Engineer: The target is a dinitrogenase iron-molybdenum cofactor biosynthesis domain-containing protein from Prolixibacteraceae.

Target sequence: MNITFALALNNNGIFEKKHFGDTDKFAIYTYENQELSFKEELKNTFKTMDEVQEHGSKKKGSAIISFLKEKGVSVLVSKQFGRNIKMVNQHFVPVIIAENDHNIAVEVLQKHMNWFKDELQNRKENYMLFHIKNGILKMHVKKD

Starting nanobody, numbered sequentially: EVQLVESGGGLVQAGGSLRLSCVASGIDISKHQIAWYRQPPGNERDWVATIYKNKPNYADSVKGRFTVSRDNAKNTLYLQMNSLEPEDTATYYCWDWNSHIWGQGTLVTVSS

A model of the two together, with the target as the first chain:
């Protein structure tokens, strides 16, 4: 099973503290042949998109989601998703990760790969939210 | 102390070639994830190419024209740039993902 991950990073190669829509770039990793490997880096050209709506704008979030889907992304890793979590979990497995360093985070994601495989096999939408800190927690995304 | 020093930049006509070098000290380049970035005038820094676990990866804009490689004995990362276009004009940087250290950059200007 091949799985594509997008990691929401700032220009210093660490996870963006703000929600995924405000990130500088996405590092794309692909899990295949039992190994999670770097594929490419994608600039977030939507970062400065129209902000007339409150934080977590649906227009900006939808544009980013469409962009990442076109790249074949299945799992989105960020420090937080903000109000867009309800939109994100319709398209991607959302993962909140405590690790700040991109390179160390990749090892952590690979350690927990069976959780993401199971989620993608069991659902096609309404993915559960995963939190990775000292272990992994799976939780429901509230609709309201 | 970790240092990355780029060289090989210059002025070249469109269609030409250049080879950039990034000499590392204070780290073992064979054990680090090291990448080339470029910053066009008036723009943000863009990813160009990375060697990740001995496998090269490229931005779509440079695929087929640029080749990243390294010489572990010389602790040096290379970027071979062929079929250069004016849009390739930028300051080129190497970056070590592991130490978060940037080089000083080397300017490449491609004239039409």
């Amino acid at each position: 099973m091949n799985i594509t991950f997008a990691l929401a990073l700032n220009n210093n190669g660490i996870f963006e503290k703000k929600h995924f829509g405000d990130t500088d770039k996405f590092a794309i990793y692909t899990y295949e042949n039992q190994e999670l490997s770097f594929k490419e880096e994608l600039k977030n050209t939507f970062k400065t998109m129209d902000e007339v709506q409150e934080h977590g704008s649906k227009k900006k979030g939808s544009a980013i989601i469409s962009f990442l889907k076109e790249k074949g992304v299945s799992v989105l890793v960020s420090k937080q998703f903000g109000r867009n979590i309800k939109m994100v979990n319709q398209h991607f497995v959302p993962v909140i990760i405590a690790e700040n360093d991109h390179n160390i985070a990749v090892e952590v994601l690979q350690k927990h790969m069976n959780w993401f495989k199971d989620e993608l096999q069991n659902r096609k939408e309404n993915y559960m939210l995963f939190h990775i800190k000292n272990g992994i927690l799976k939780m429901h995304v509230k609709k309201d | 102390e970790v240092q990355l020093v780029e060289s090989g930049g210059g002025l070249v006509q469109a269609g030409g070639s250049l080879r950039l070098s990034c000499v590392a000290s204070g780290i073992d380049i064979s054990k680090h994830q090291i990448a080339w970035y470029r910053q066009p005038p008036g723009n943000e820094r863009d990813w160009v190419a990375t060697i990740y676990k001995n496998k090269p990866n490229y931005a779509d804009s440079v695929k087929g024209r640029f080749t990243v490689s390294r010489d572990n004995a010389k602790n040096t990362l290379y970027l071979q740039m062929n079929s250069l276009e004016p849009e390739d004009t930028a300051t080129y940087y190497c970056w070590d993902w592991n130490s978060h250290i940037w080089g000083q950059g080397t300017l490449v200007t491609v004239s039409s």

Analyst: All structures and binding changes here are computed predictions, not laboratory measurements.

Engineer: The first design is N54K/N57R, in CDR2. Binder Asn54 has no steady contact, while Asn57 touches target Phe38 and Lys39 and hydrogen-bonds to the Lys39 backbone. What happens?

Analyst: Predicted affinity rises, making this the incumbent. Arg57 packs against Phe38 and bonds to its backbone instead, though binder Thr50 loses Phe38. Lys54 makes no lasting contact, so position 57 is the likelier contributor.

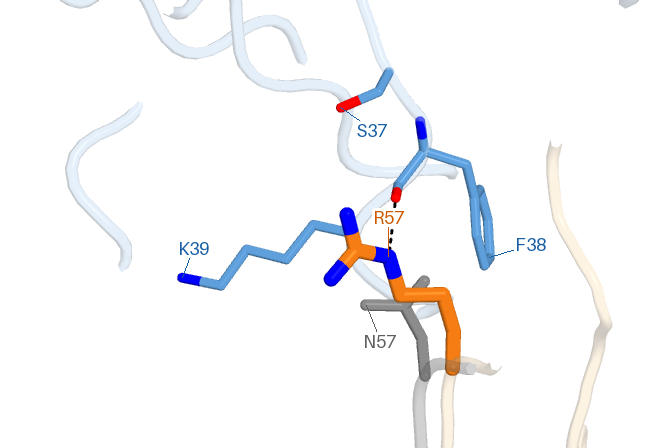
N57R beside target Ser37, Phe38 and Lys39, with the old side chain gray, the new one orange and the target blue. In every panel, a dashed line is a polar contact in that particular model; a bond that most other predictions lack is treated as absent in the text.

Engineer: What about R57T/H100Y? That replaces the new arginine and CDR3's His100, which bonds to the target's Asn12 backbone.

Analyst: It is predicted to strengthen binding, and both changes carry forward. Tyr100 lies against target Gly13, Ile14 and Asp101, hydrogen-bonding to Asp101 and the His102 backbone. Thr57 restores the Lys39 backbone bond. Binder Tyr52 loses its packing, but Gln33, Thr50 and Lys55 gain contacts. Tyrosine's combination of ring and hydroxyl plausibly helps, though neither change is isolated.

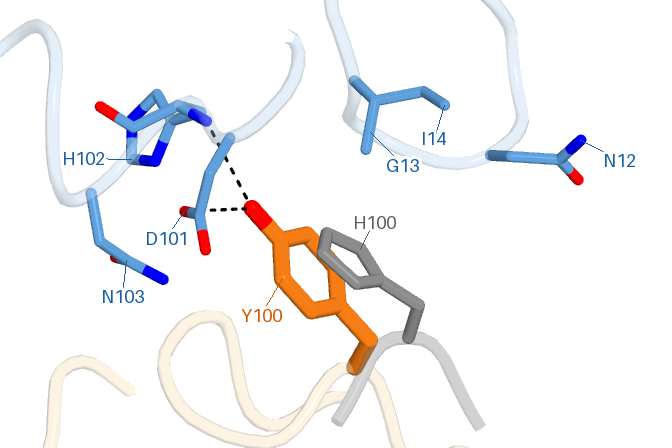
H100Y near target Gly13, Ile14, Asp101 and His102.

Engineer: Q33Y/Y100F removes that hydroxyl and replaces CDR1's Gln33, which bonds to target Tyr29 and touches Phe38. How does it fare?

Analyst: It is strongly disfavored by the calculation. No reliable binding arrangement emerges, so contacts cannot explain the result.

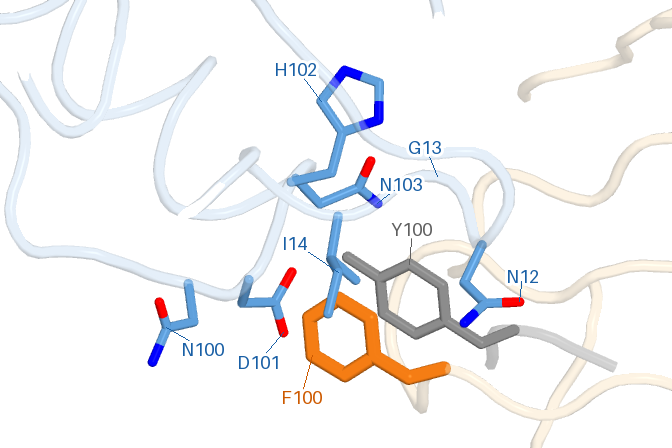
Y100F near target Ile14, Asp101 and His102.

Engineer: And D28I/T50N/K54S? Binder Asp28 and Lys54 have no steady partners, and CDR2's Thr50 rests against target Phe38.

Analyst: This is predicted to be advantageous and becomes the incumbent. Asn50 still touches Phe38, while Ile28 and Ser54 form no lasting contacts. The contacts leave the gain unexplained.

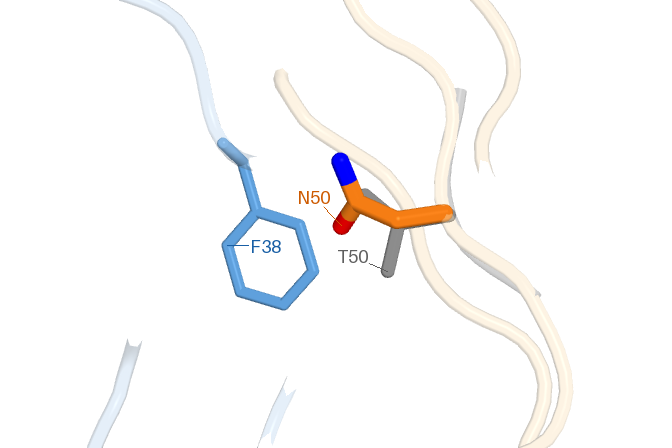
T50N beside target Phe38.

Engineer: Take T57S/N98F/Y100L. Binder Thr57 holds target Lys39, CDR3's Asn98 grazes Asn103, and Tyr100 spans Gly13, Ile14, Asp101 and His102. What follows?

Analyst: Predicted affinity falls sharply, so the incumbent stays. Phe98 packs against Asn103, but Ser57 and Leu100 make only faint contact, and binder Trp97 loses target Phe38. One new packing contact probably cannot repay the lost hydrogen bonds.

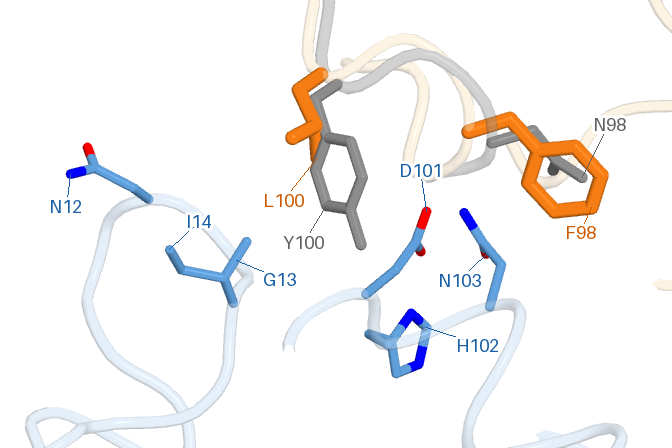
Y100L and N98F near target Ile14, Asp101 and Asn103.

Engineer: How about T57R/Y100W, with larger side chains replacing the contacts to target Lys39 and Asp101?

Analyst: It is predicted to be very damaging. The nanobody shifts, and Trp100 touches Asn103 instead of tyrosine's partners. Arg57 forms a salt bridge with target Glu40 but approaches the like-charged Lys39. Arginine featured in an earlier gain, so I suspect tryptophan, which cannot reproduce tyrosine's hydroxyl.

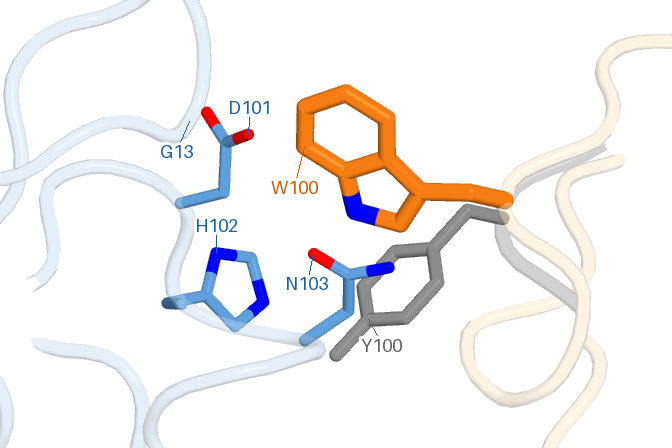
Y100W near target Asp101, His102 and Asn103, with the old binder laid onto the new pose.

Engineer: Next is K55Y/W97S. CDR2's Lys55 bonds to target Ser37. CDR3's Trp97 packs against Leu9, Gly13, Phe38 and His102, and its backbone bonds to Asn103. What is the prediction?

Analyst: The pair is predicted to weaken binding greatly. The nanobody repositions, with Tyr55 only brushing Lys39 and Ser97 brushing Phe38. Serine is probably too small to replace the broad indole ring, and the Ser37 bond disappears too.

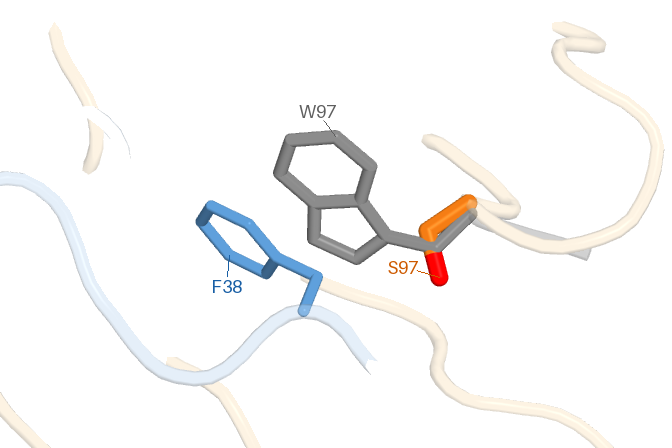
W97S beside target Phe38, with the old binder laid onto the new pose.

Engineer: What of T57N/W97I? It returns asparagine to the contact with target Lys39 and puts a branched hydrophobic residue where tryptophan meets Phe38 and its neighbors.

Analyst: The calculation strongly disfavors it. Asn57 keeps the backbone bond, but Ile97 retains only Phe38. The pose moves, breaking the bonds from binder Gln33, Tyr37 and Lys55 to target Tyr29, Lys25 and Ser37. Hydrophobicity alone seems insufficient at 97.

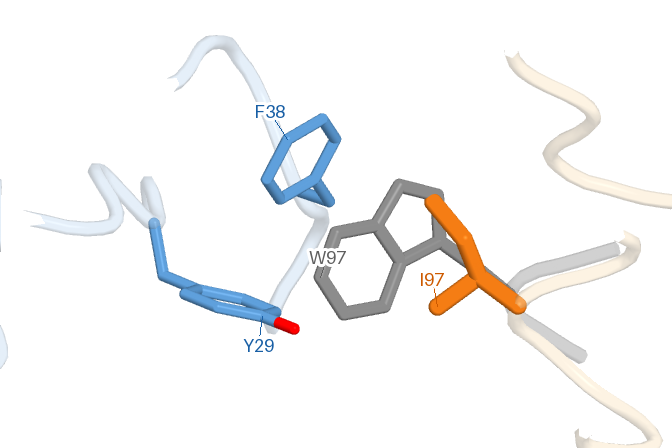
W97I near target Tyr29 and Phe38, with the old binder laid onto the new pose.

Engineer: In K53H/N98T/Y100K, binder Lys53 and Asn98 start out skimming target Glu35 and Asn103, while Tyr100 bonds to Asp101 and His102. Where does that lead?

Analyst: To a steep fall in predicted affinity. Lys100 touches Ile14 and forms a salt bridge with Asp101, Thr98 bonds to Asn103, and His53 has no steady partner. However, the bonds to the His102 and Lys39 backbones vanish, and binder Asp60 nears the like-charged target Glu40. Pairing charges apparently does not compensate.

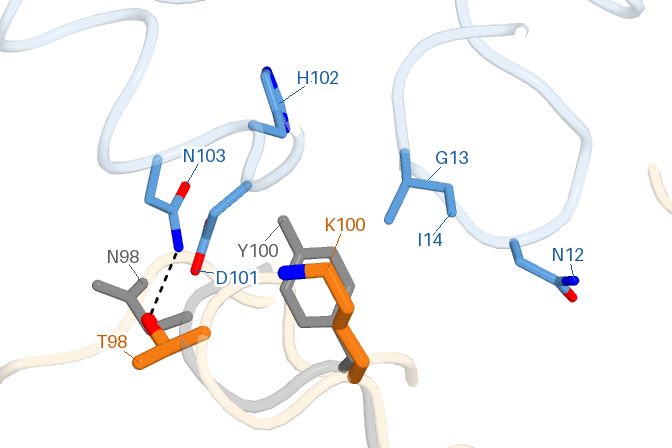
Y100K and N98T near target Ile14, Asp101 and Asn103.

Engineer: Does N98S/Y100F help? It shortens the residue grazing target Asn103 and removes the hydroxyl beside Asp101, this time keeping binder Gln33.

Analyst: It is predicted to be highly damaging. Phe100 still packs against Gly13 and Ile14 but loses both hydrogen bonds. Ser98 bonds to Asn103, while binder Trp97 loses its own bond there and its Phe38 contact. This suggests the hydroxyl matters, although Ser98 may share responsibility.

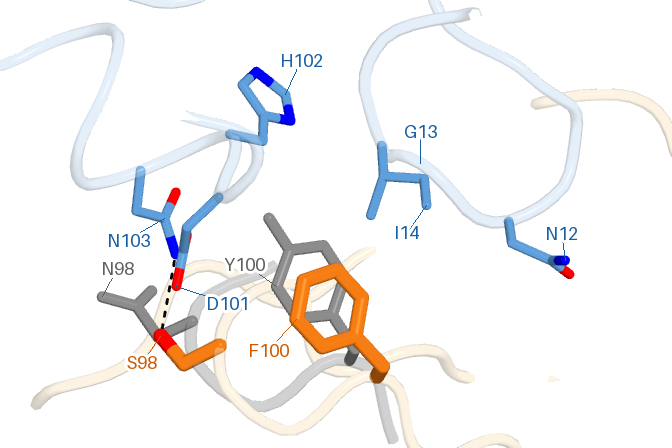
Y100F and N98S near target Gly13, Ile14, Asp101 and Asn103.

Engineer: Consider N50Y/Y100Q, with a ring replacing the asparagine on target Phe38 and an amide replacing the tyrosine at Asp101. What comes out?

Analyst: Predicted binding is much weaker. The model finds no trustworthy placement for the nanobody, leaving the cause unresolved.

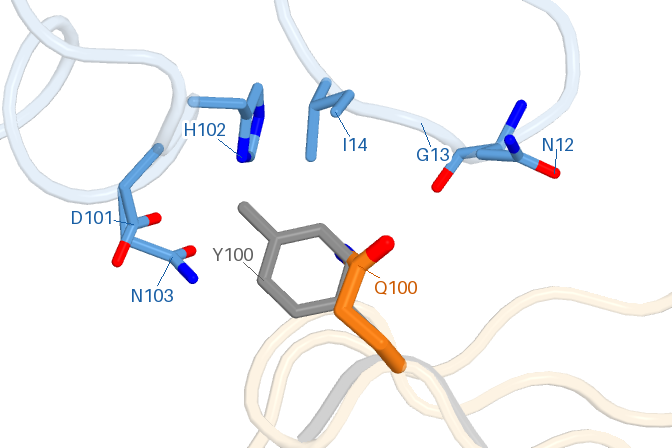
Y100Q near target Ile14, Asp101 and His102, with the variant laid onto the earlier pose.

Engineer: And T57S/Y100V, shrinking the residues that bond to target Lys39, Asp101 and His102?

Analyst: It is heavily disfavored by the calculation. Ser57 scarcely reaches Phe38 and Lys39, and Val100 just brushes Asn12. Valine lacks tyrosine's reach, and serine's weak contact in both its appearances suggests threonine's methyl helps seat position 57.

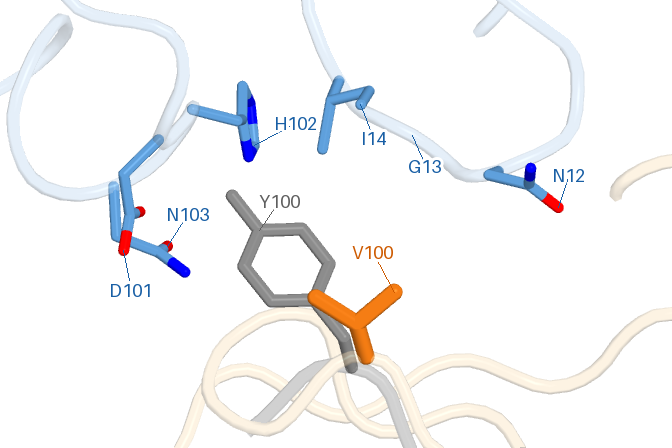
Y100V near target Asn12, Ile14 and Asp101.

Engineer: Q33I/W97L puts aliphatic side chains in place of the glutamine bonding to target Tyr29 and the tryptophan spanning Leu9, Gly13, Phe38 and His102. How does that go?

Analyst: Predicted affinity drops steeply, with no dependable pose to interpret. Chemically, isoleucine cannot supply glutamine's side-chain bond, and leucine offers less surface than tryptophan.

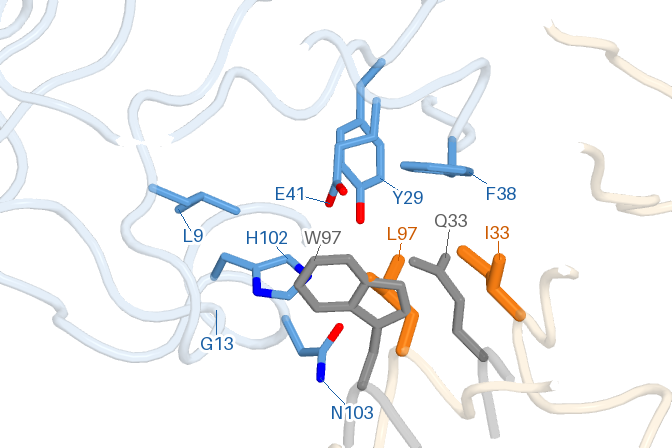
W97L and Q33I near target Leu9, Tyr29, Phe38 and His102.

Engineer: What about N50D/T57A/Y100R, replacing the contacts with target Phe38, Lys39 and Asp101 respectively?

Analyst: It is predicted to weaken binding severely. The complex is too uncertain to show whether Arg100 pairs with Asp101, or which change costs most.

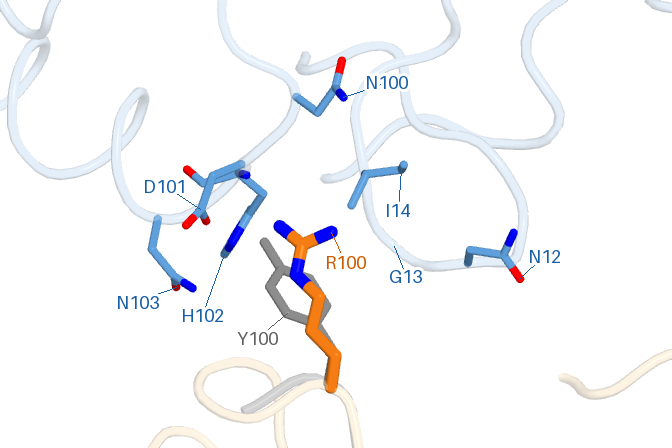
Y100R near target Ile14, Asp101 and His102, with the variant laid onto the earlier pose.

Engineer: And Q33M/N50T? Both old residues touch target Phe38, and Gln33 also bonds to Tyr29.

Analyst: This is predicted to be very damaging. Both new residues touch Phe38 and Met33 reaches His102, but the Tyr29 bond is gone. Binder Lys55, Trp97 and Tyr100 also lose contacts. Thr50 appeared in earlier incumbents, making Met33 the likelier cause, though it is not isolated.

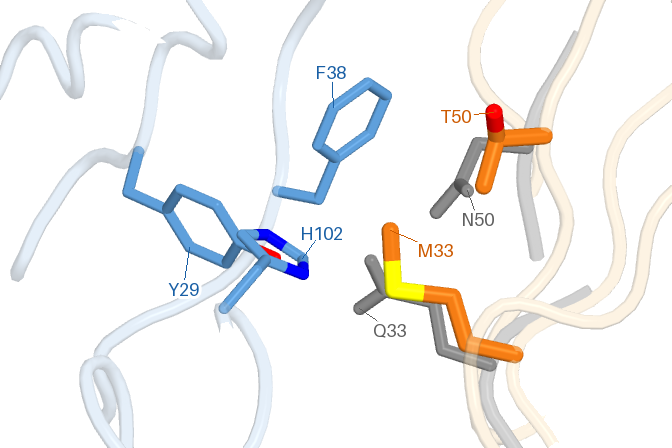
Q33M and N50T near target Tyr29, Phe38 and His102.

Engineer: Which design is best overall?

Analyst: The incumbent, carrying D28I/T50N/N54S/N57T/H100Y relative to the start. Its predicted binding is much stronger, and its interface is modelled confidently.

Final sequence: EVQLVESGGGLVQAGGSLRLSCVASGIIISKHQIAWYRQPPGNERDWVANIYKSKPTYADSVKGRFTVSRDNAKNTLYLQMNSLEPEDTATYYCWDWNSYIWGQGTLVTVSS

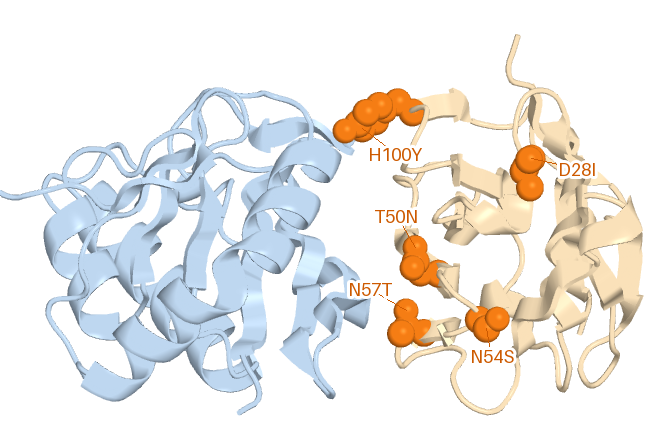
The final complex, with the target pale blue, the binder pale orange and the changed side chains as orange spheres.

Engineer: What does this target want from a binder?

Analyst: The predictions favor two aromatic anchors in CDR3: tryptophan at 97, covering target Leu9, Gly13, Phe38 and His102, and tyrosine at 100, packing against Gly13 and Ile14 while bonding to Asp101 and His102.

They also favor polar support from binder Gln33, Lys55 and Thr57, which bond to target Tyr29, Ser37 and the Lys39 backbone, with Asn50 resting against Phe38. In the framework, never varied here, Tyr37 bonds to target Lys25 and Glu41, Asp46 pairs with Lys43, and Trp47 covers Phe38, Glu40 and Glu41.

The calculation disfavors designs that shrink Trp97, replace Tyr100 even with another aromatic or a positive charge, or trade Gln33's amide for a more hydrophobic group. Since changes always came in groups, these preferences at individual positions remain inferences.